# Interface mutations in an antibody Fv designed against uroporphyrin-III C-methyltransferase

The starting design is an antibody Fv that sits against loops and short helical stretches of its target, uroporphyrin-III C-methyltransferase. All structures and binding effects described here are computed, and none has been measured in the laboratory.

Target sequence: MGTITARRSYDDAPHAHEKRYLVERLWPRGVRKEDLALDGWLKDVAPSPELRQWFGHDPAKWEEFRRRYIAELDAHPESWRPLLEAARTHDVVLLYSARDETHNNAVVLRDYLRKKTQRAGR

Starting design: VH: QVQLQESGPGLVKPSETLSVTCTVSGGSGSISDYFWGWIRQPPGKGLEWIGSISPSGVTMYNPSLKSRVTISVDTSKNQFSLKLSSVTAADTAVYYCARLLEYVDDLFDGIEVVGFDHWGQGTLVTVSS VL: DIQMTQSPSTLSASVGDSVTITCRASQSIYNELAWYQQKPGKAPKLLIYKASNLHSGVPSRFSGSGSGTEFTLTISSLQPDDFATYYCQQYSSSPLTFGQGTKLEIK

Predicted starting complex, target first:
């Protein structure tokens, strides 16, 4: 099983053995093709537009955002199943756009998927 | 005033590969700065999305066609192309290329793609012996 | 896949009438819906995006509303140029899907 990490798309550098997925509903502004190397854009795994707008990157809403996003992930396993499949054979990088590197959707998704791989490893 | 024009053979034999090219003119910037898509319409029927390609070259394909579809870009010719392999009579349709409309979301500093705002005139491709 | 169902399939009306076309999604698509107009032998033309935003150059007699699973396109004071086929399309989830179309015919 490969690693699952979250990395900011604007701070990115090339790699040898990873699969790279943008996990945002919005495409990042001002990132050139050659600077953003993606294996996929998984728009459907990102928080719903309603949840994203409600959260608005407000730190006071972080714990409730996390709970609601986990509920969305639980309801739509088809959206994240390809990430688990990729992780069987590659290191997986979840790319996100937020400036807050600790309170963003990709961190929640990373932790969610890591739990799934731990259970599957049994 | 971006303009899109489809071109390719109008007749393709069963089991062969259908190929259509979209030539982009009249706009500003590089073809690699935008999102592009392919849509088809069987005669007298509705619209079916085939696939799209992002500025960074990420392709998104309709799962019903995924194993048979390739979308590619040639920036030097300002063109993007569709190849559909192993065709049957069911693939007879008018093939449209189109550009996706971008909606800038200043709050989240990102781009939402919100439909197809520029279309080519369409080209009929018939699959027949 | 998200199925888009339009009603009615065919609608007859006269110049000057107001008409409403509906589009239903099989699951929530939020406001991520577009409407297109297509005339025979022509490519579709974008009318509305984000359920209610008029695309540039579209006359104000076109309006869209709805969210979630139910959406409407309303055309007030029909003009001769408005007799065409109309499609809704969701862009919330891959694959992108269109409704089956509503043909608006002159009575």
């Amino acid at each position: 099983m490969g690693t699952i990490t979250a990395r900011r798309s604007y701070d990115d550098a090339p790699h040898a053995h990873e699969k790279r997925y943008l996990v945002e509903r919005l495409w990042p502004r001002g990132v050139r093709k050659e600077d953003l190397a993606l294996d996929g854009w998984l728009k459907d795994v990102a928080p719903s537009p309603e949840l994203r707008q409600w959260f608005g990157h407000d730190p006071a809403k972080w714990e409730e955002f996390r709970r609601r996003y986990i509920a969305e992930l639980d309801a739509h396993p088809e959206s994240w199943r390809p990430l688990l499949e990729a992780a069987r054979t590659h290191d997986v990088v979840l790319l996100y756009s937020a400036r807050d590197e600790t309170h963003n959707n990709a961190v929640v998704l990373r932790d969610y998927l890591r739990k799934k791989t731990q259970r599957a490893g049994r | 005033q971006v303009q899109l024009q489809e071109s390719g053979p109008g007749l393709v034999k069963p089991s062969e590969t259908l190929s259509v090219t979209c030539t982009v003119s009249g706009g500003s910037g590089s073809i690699s700065d935008y999102f592009w898509g392919w849509i088809r319409q069987p005669p007298g029927k509705g619209l079916e999305w085939i696939g799209s390609i992002s500025p960074s070259g990420v392709t998104m394909y309709n799962p019903s066609l995924k194993s048979r579809v390739t979308i590619s870009v040639d920036t030097s010719k300002n063109q993007f192309s569709l190849k559909l392999s192993s065709v049957t009579a069911a693939d007879t349709a008018v093939y449209y290329c189109a550009r996706l409309l971008e909606y800038v979301d200043d709050l989240f500093d990102g781009i939402e793609v919100v439909g197809f705002d520029h279309w080519g005139q369409g080209t009929l491709v018939t699959v027949s012996s | 896949d998200i199925q888009m169902t339009q009603s009615p399939s065919t609608l007859s009306a006269s110049v000057g009438d107001s008409v409403t076309i509906t589009c239903r999604a099989s699951q929530s698509i939020y406001n991520e819906l577009a409407w297109y107009q297509q005339k025979p032998g022509k490519a579709p033309k974008l009318l509305i995006y984000k359920a209610s935003n008029l695309h540039s150059g579209v006359p104000s007699r076109f309006s869209g509303s709805g969210s979630g699973t139910e959406f409407t396109l309303t055309i007030s004071s029909l003009q001769p140029d408005d007799f065409a086929t109309y499609y809704c399309q969701q862009y919330s989830s891959s694959p992108l899907t269109f409704g089956q179309g509503t043909k608006l015919e002159i009575k």

Numbering runs sequentially along each chain and follows no antibody scheme. Heavy-chain Phe35 and CDR-H2 gather around target Trp27, with Phe35 also reaching target Trp41. In CDR-H3, Asp106 and Asp109 form salt bridges with target Arg29, Ile111 pairs its backbone with that of target Trp27, and Phe108 lies against target Leu26, Arg52, Gln53, Gly56 and His57. The light chain covers target Arg25, Lys43, Asp44 and Ser48 to Glu50.

Each variant is built on and compared with the reference, the best design up to that point.

## Heavy-chain D106E and G110L, light-chain Y30F and S94E

This variant is predicted to leave the Fv far less able to bind the target. In the reference, heavy-chain Asp106 pairs with target Arg29, light-chain Tyr30 covers target Ser48 to Glu50, and the other two residues only graze the surface. The variant cannot be placed reliably, so its contacts offer no explanation. The starting design remains the reference.

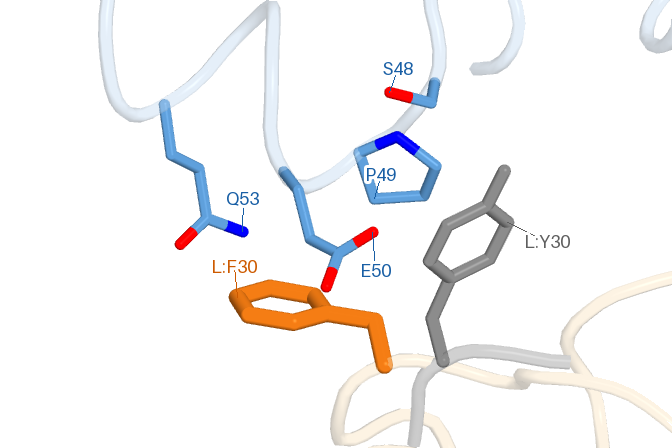
Light-chain Y30F beside target Ser48, Pro49, Glu50 and Gln53, with the old side chain gray, the new one orange and target residues blue. Dashes in these pictures mark polar contacts in a single prediction; the text follows the consensus of the predictions, so the two can differ.

## Heavy-chain V104D and I111T, light-chain E32D and S93G

Predicted affinity after these mutations is greatly reduced, and none is kept. They put polar groups where heavy-chain Val104 and Ile111 rest against target Arg29, shorten the light-chain glutamate paired with target Arg25, and remove the serine bonded to target Asp44. No dependable binding geometry emerges, leaving the cause unresolved.

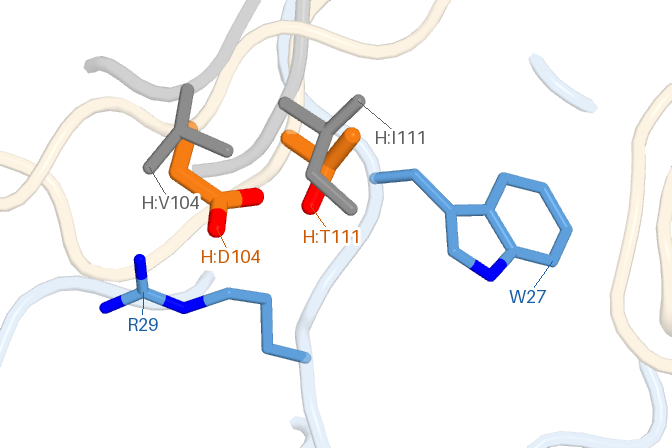
Heavy-chain I111T and V104D with target Trp27 and Arg29.

## Light-chain Y30Q and E32D

Bearing Y30Q and E32D, the Fv is expected to bind less strongly. Gln30 gains a hydrogen bond to target Glu50 but lacks the tyrosine's contact with Ser48. Asp32, perhaps too short, loses the salt bridge to target Arg25, and the backbone bond from light-chain Tyr91 to target Lys43 also disappears. The reference stands.

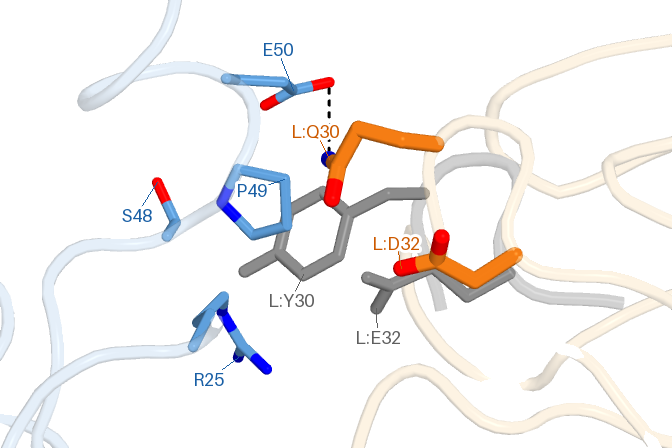
Light-chain Y30Q and E32D with target Arg25, Ser48, Pro49 and Glu50.

## Heavy-chain S56W, light-chain S94K

The S56W/S94K variant is modelled as much less able to bind and is set aside. Trp56 adds target Trp41 to the serine's contacts with Trp27 and Lys33, and the Lys94 backbone bonds to target Asp44, which the serine only brushes. Heavy-chain Pro55, however, comes away from target Trp27. The bulky indole may crowd CDR-H2, although the lysine could also contribute.

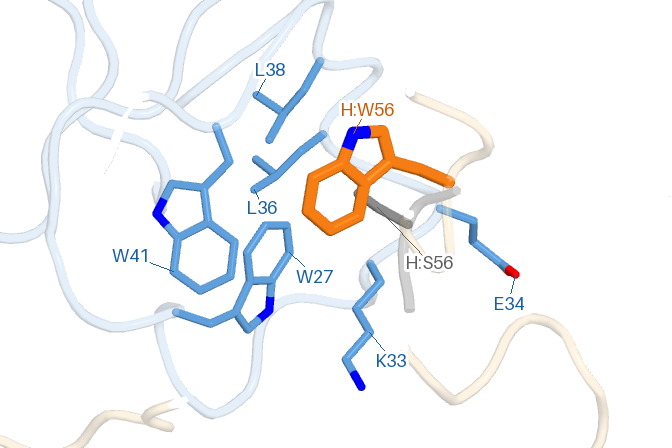
Heavy-chain S56W among target residues including Trp27, Lys33 and Trp41.

## Light-chain S92D and P95V

Computed affinity after S92D and P95V is improved. Asp92 keeps the serine's backbone bond to target Arg25 and adds a salt bridge, while light-chain Glu32 loses its own bridge to that arginine. Neither residue at position 95 makes steady contact, but neighbouring Ser94 now meets target Lys43 and hydrogen-bonds to Asp44. Removing the proline may let the loop settle, though the two effects cannot be separated. This variant becomes the reference.

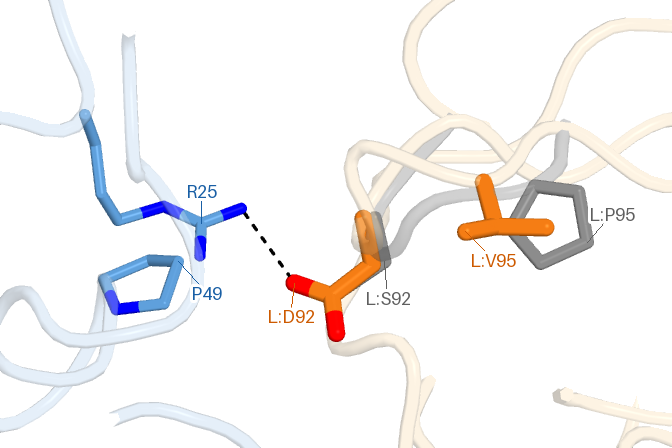
Light-chain S92D and P95V with target Arg25 and Pro49.

## Heavy-chain S32N, S56G and V113T, light-chain S94G

With these mutations, the Fv binds with about the same predicted strength. Contact with target Lys33 grows at heavy-chain position 32 and fades at 56, which also leaves target Trp27. Thr113 loses a marginal contact with target Trp41. Light-chain Gly94 retains only the backbone bond to target Asp44, suggesting that the serine side chain is dispensable. The reference is retained.

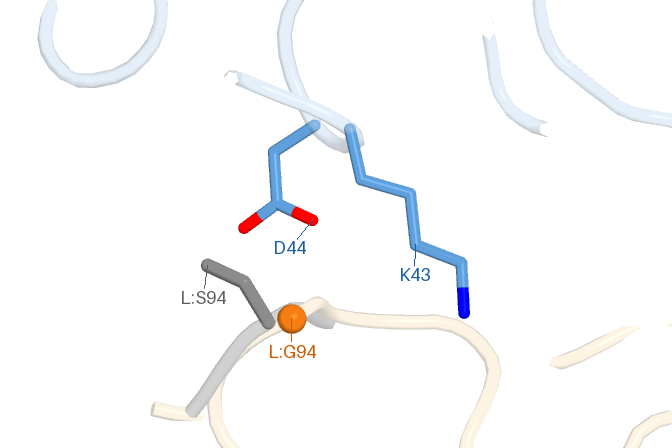
Light-chain S94G with target Lys43 and Asp44.

## Heavy-chain M60Q, V104I and V113L, light-chain D92L

This variant is predicted to leave the Fv better able to bind. Gln60 exchanges methionine's packing against target Trp41 for a hydrogen bond to its backbone, while the longer Leu113 firms up contact with the same residue. Ile104 stays against target Arg29, and heavy-chain Ile111 gains packing with target Trp27.

Light-chain Leu92 gives up the salt bridge but keeps the backbone bond and lies against target Arg25 and Pro49, while light-chain Ser93 loses its bond to target Asp44. A closer nonpolar fit plausibly outweighs the polar losses. All four mutations enter the new reference.

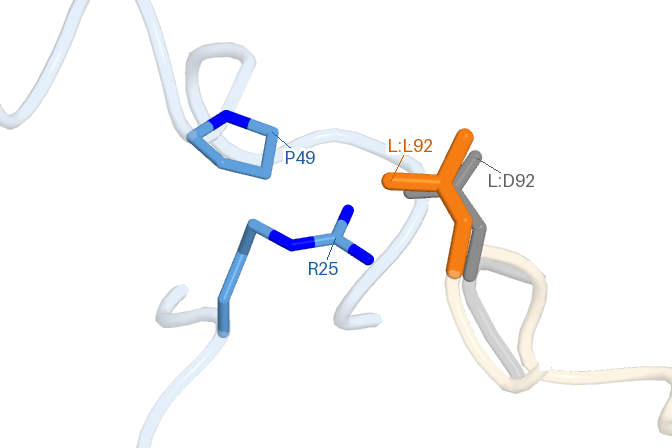
Light-chain D92L with target Arg25 and Pro49.

## Heavy-chain D109T, light-chain Y91R

Modelled affinity after D109T and Y91R falls sharply, and both are discarded. Thr109 loses the salt bridge to target Arg29, and Arg91 loses the backbone bond to target Lys43. Both changes make the Fv more positive opposite basic residues, which may be unfavorable, particularly with an arginine near target Arg25 and Lys43.

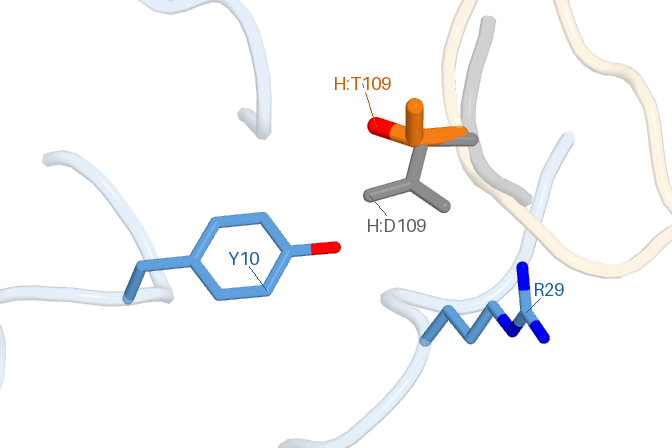
Heavy-chain D109T with target Tyr10 and Arg29.

## Heavy-chain P55R and S56N

Carrying P55R and S56N, the Fv is expected to bind about as strongly as before. Both positions stay against target Trp27, and the Asn56 amide adds a hydrogen bond to the backbone of target Leu36 without evident net benefit. Neither mutation is carried forward.

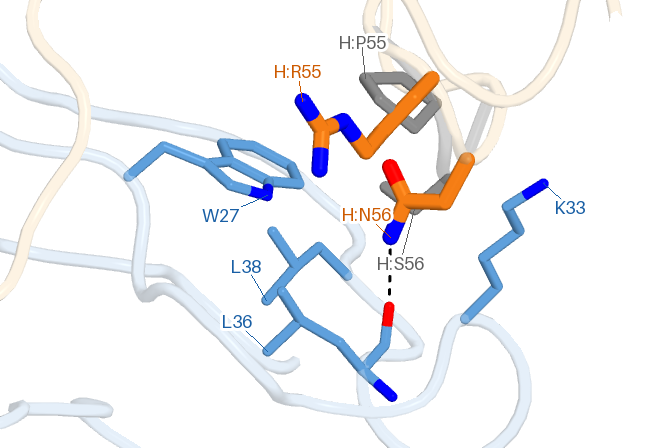
Heavy-chain S56N and P55R with target Trp27, Lys33, Leu36 and Leu38.

## Heavy-chain S54N, light-chain S93I

The S54N/S93I variant is computed to bind about as well as the reference, which stays in place. Asn54 preserves contact with target Trp27, and Ile93 rests against target Asp44, which the serine only skims. Losses elsewhere, including that between light-chain Ser94 and target Lys43, may offset this gain.

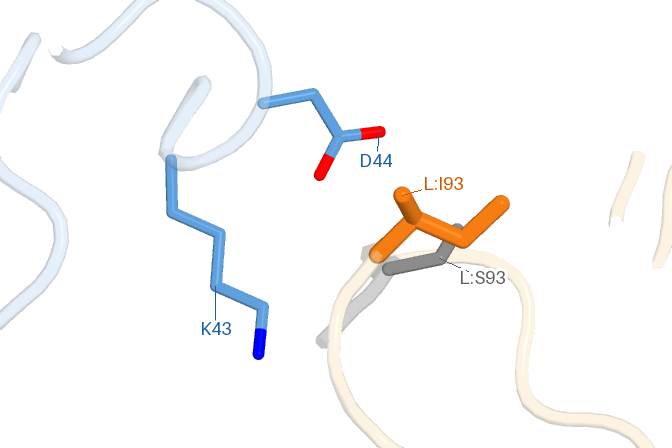
Light-chain S93I with target Lys43 and Asp44.

## Heavy-chain D106R, light-chain S94A

Predicted affinity after D106R and S94A is essentially unchanged, so the reference stands. The charge reversal removes a salt bridge to target Arg29, a loss perhaps tolerated because heavy-chain Asp109 supplies another. Ala94 keeps only the backbone bond to target Asp44, while light-chain Ser93 regains its hydrogen bond there.

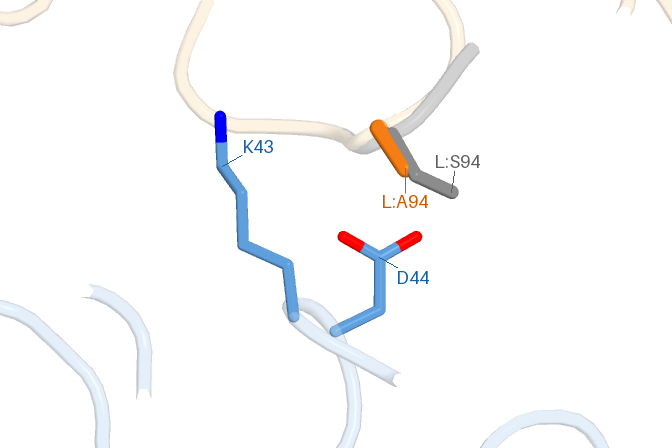
Light-chain S94A with target Lys43 and Asp44.

## Heavy-chain S56N and D109S

Bearing S56N and D109S, the Fv binds with much the same modelled strength. Asn56 again bonds to the backbone of target Leu36 and also reaches Lys33. Ser109 trades the salt bridge with target Arg29 for a bond between backbones. With heavy-chain Asp106 still present, one acidic partner may suffice. Neither mutation is kept.

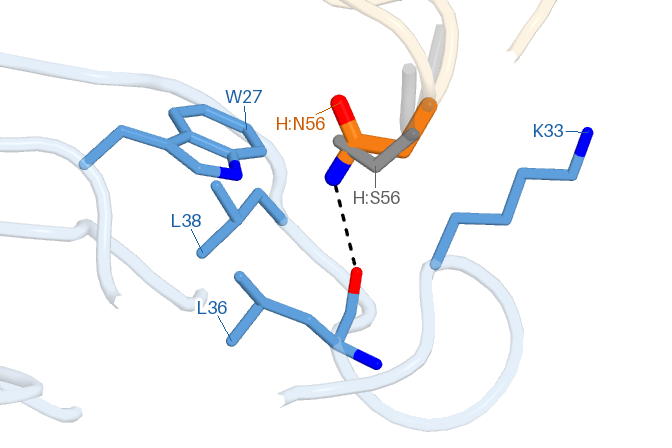
Heavy-chain S56N with target Trp27, Lys33, Leu36 and Leu38.

## Heavy-chain G110W, light-chain S94W

The G110W/S94W variant is predicted to be far less able to bind and is dropped. Where the glycine only skirts the surface, Trp110 presses against target Glu24, Leu26 and Ser97. Heavy-chain Asp105 and Phe108 both lose target Leu26, and Phe108 also loses target Arg52. Light-chain Trp94 preserves the serine's contacts, so displacement of CDR-H3 seems the likelier cause.

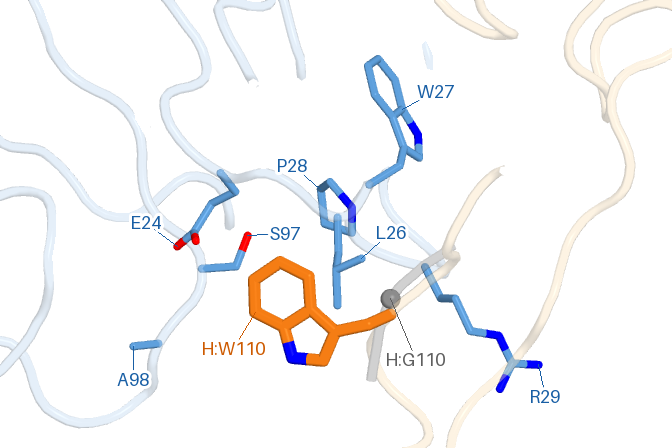
Heavy-chain G110W among target residues including Glu24, Leu26 and Ser97.

## Heavy-chain I104D, light-chain Y91S

Expected affinity after I104D and Y91S is reduced, leaving the reference unchanged. Asp104 replaces packing against target Arg29 with a salt bridge, and Ser91 keeps the backbone bond to target Lys43. However, heavy-chain Asp105 leaves target Leu26, and heavy-chain Phe108 leaves target Gly56 and His57. The isoleucine or the tyrosine may help hold CDR-H3 in position.

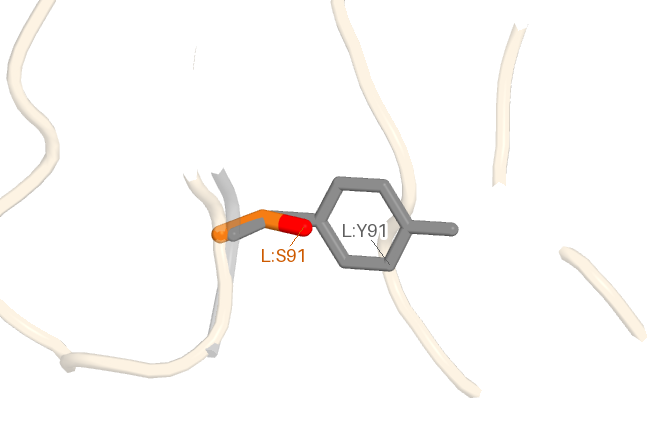
Light-chain Y91S, with no target residue near enough to be drawn.

## Heavy-chain Q60Y, F108W and I111T, light-chain S93G

With these mutations, the Fv is computed to bind much less strongly. Tyr60 keeps the bond to target Trp41 and adds packing, while Trp108 gains target Phe55 and a bond to the Arg52 backbone but loses Gln53 and Gly56. Thr111 retains its backbone pairing yet no longer packs against target Trp27 or Arg29. Light-chain position 93 remains peripheral. The lost isoleucine or the larger ring at 108 may be responsible, and none of the mutations is kept.

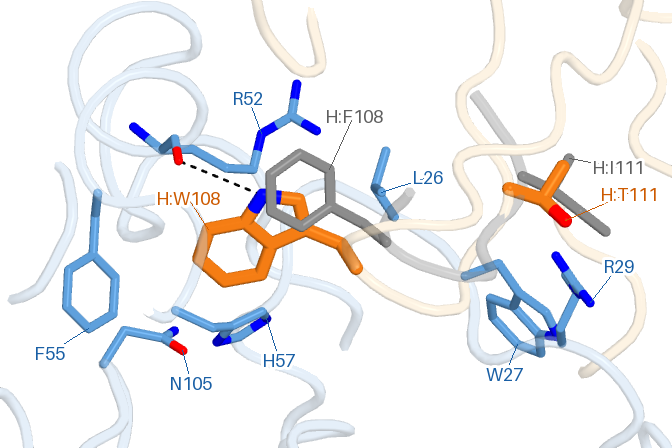
Heavy-chain F108W and I111T among target residues including Leu26, Trp27, Arg29, Arg52 and Phe55.

## Heavy-chain Q60L and F108Y

The Q60L/F108Y variant is predicted to leave the Fv about as able to bind as the reference. Leu60 swaps the hydrogen bond to target Trp41 for packing. Tyr108 bonds to the backbones of target Arg52 and Gly56 but loses Leu26 and Gln53. These exchanges appear to balance, and the reference is retained.

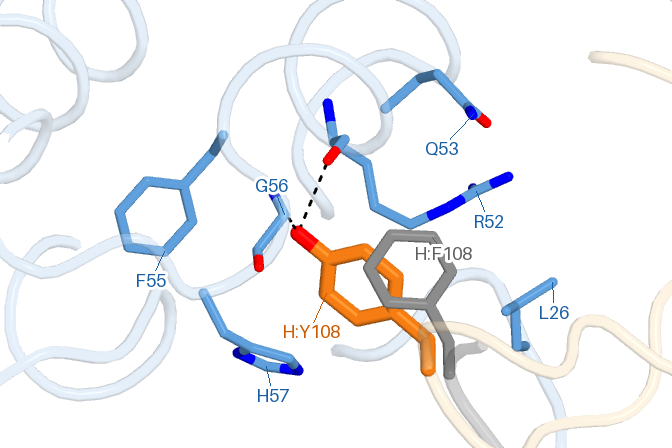
Heavy-chain F108Y with target Leu26, Arg52, Gln53, Phe55, Gly56 and His57.

## Heavy-chain M60Q, V104I and V113L with light-chain S92L and P95V

The best design overall carries these five mutations, reaching light-chain Leu92 by way of aspartate. It is predicted to bind far more strongly than the starting design, and its interface is modelled with confidence.

Final design: VH: QVQLQESGPGLVKPSETLSVTCTVSGGSGSISDYFWGWIRQPPGKGLEWIGSISPSGVTQYNPSLKSRVTISVDTSKNQFSLKLSSVTAADTAVYYCARLLEYIDDLFDGIELVGFDHWGQGTLVTVSS VL: DIQMTQSPSTLSASVGDSVTITCRASQSIYNELAWYQQKPGKAPKLLIYKASNLHSGVPSRFSGSGSGTEFTLTISSLQPDDFATYYCQQYLSSVLTFGQGTKLEIK

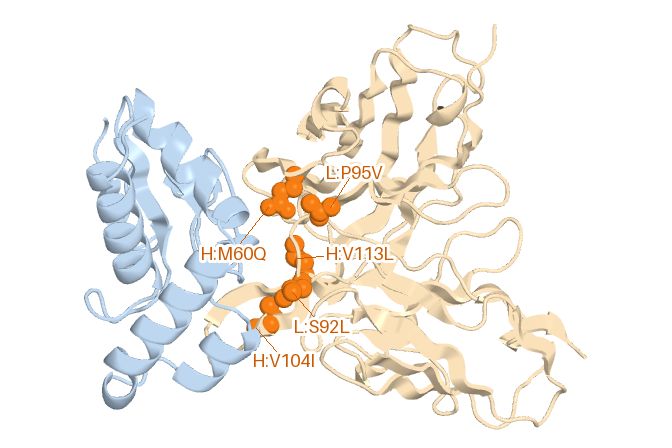
The final complex, with the target pale blue, the Fv pale orange and side chains that differ from the start as orange spheres.

The predictions favor close, moderately sized packing around target Leu26, Trp27, Arg29 and Trp41, although every variant combines mutations and individual preferences remain inferences. On the heavy chain, this means Phe35, aliphatic residues at 104, 111 and 113, and phenylalanine or tyrosine at 108, reaching toward target Arg52 and His57. Heavy-chain position 60 accepts glutamine or leucine, and either Asp106 or Asp109 appears replaceable while the other pairs with target Arg29.

On the light chain, the favored design has Tyr30, Glu32 and Leu92 around target Pro49, valine at 95, and CDR-L3 backbone bonds to target Arg25, Lys43 and Asp44. Small residues suffice at light-chain position 94.

Changes that accompany weaker predicted binding are best avoided: bulk at heavy-chain Gly110, tryptophan at heavy-chain 56 or 108, polar residues at heavy-chain 104 or 111, large residues at light-chain 94, and replacement of light-chain Tyr30, Glu32 or Tyr91. An added salt bridge or larger ring brings no predicted gain when neighbouring packing is lost.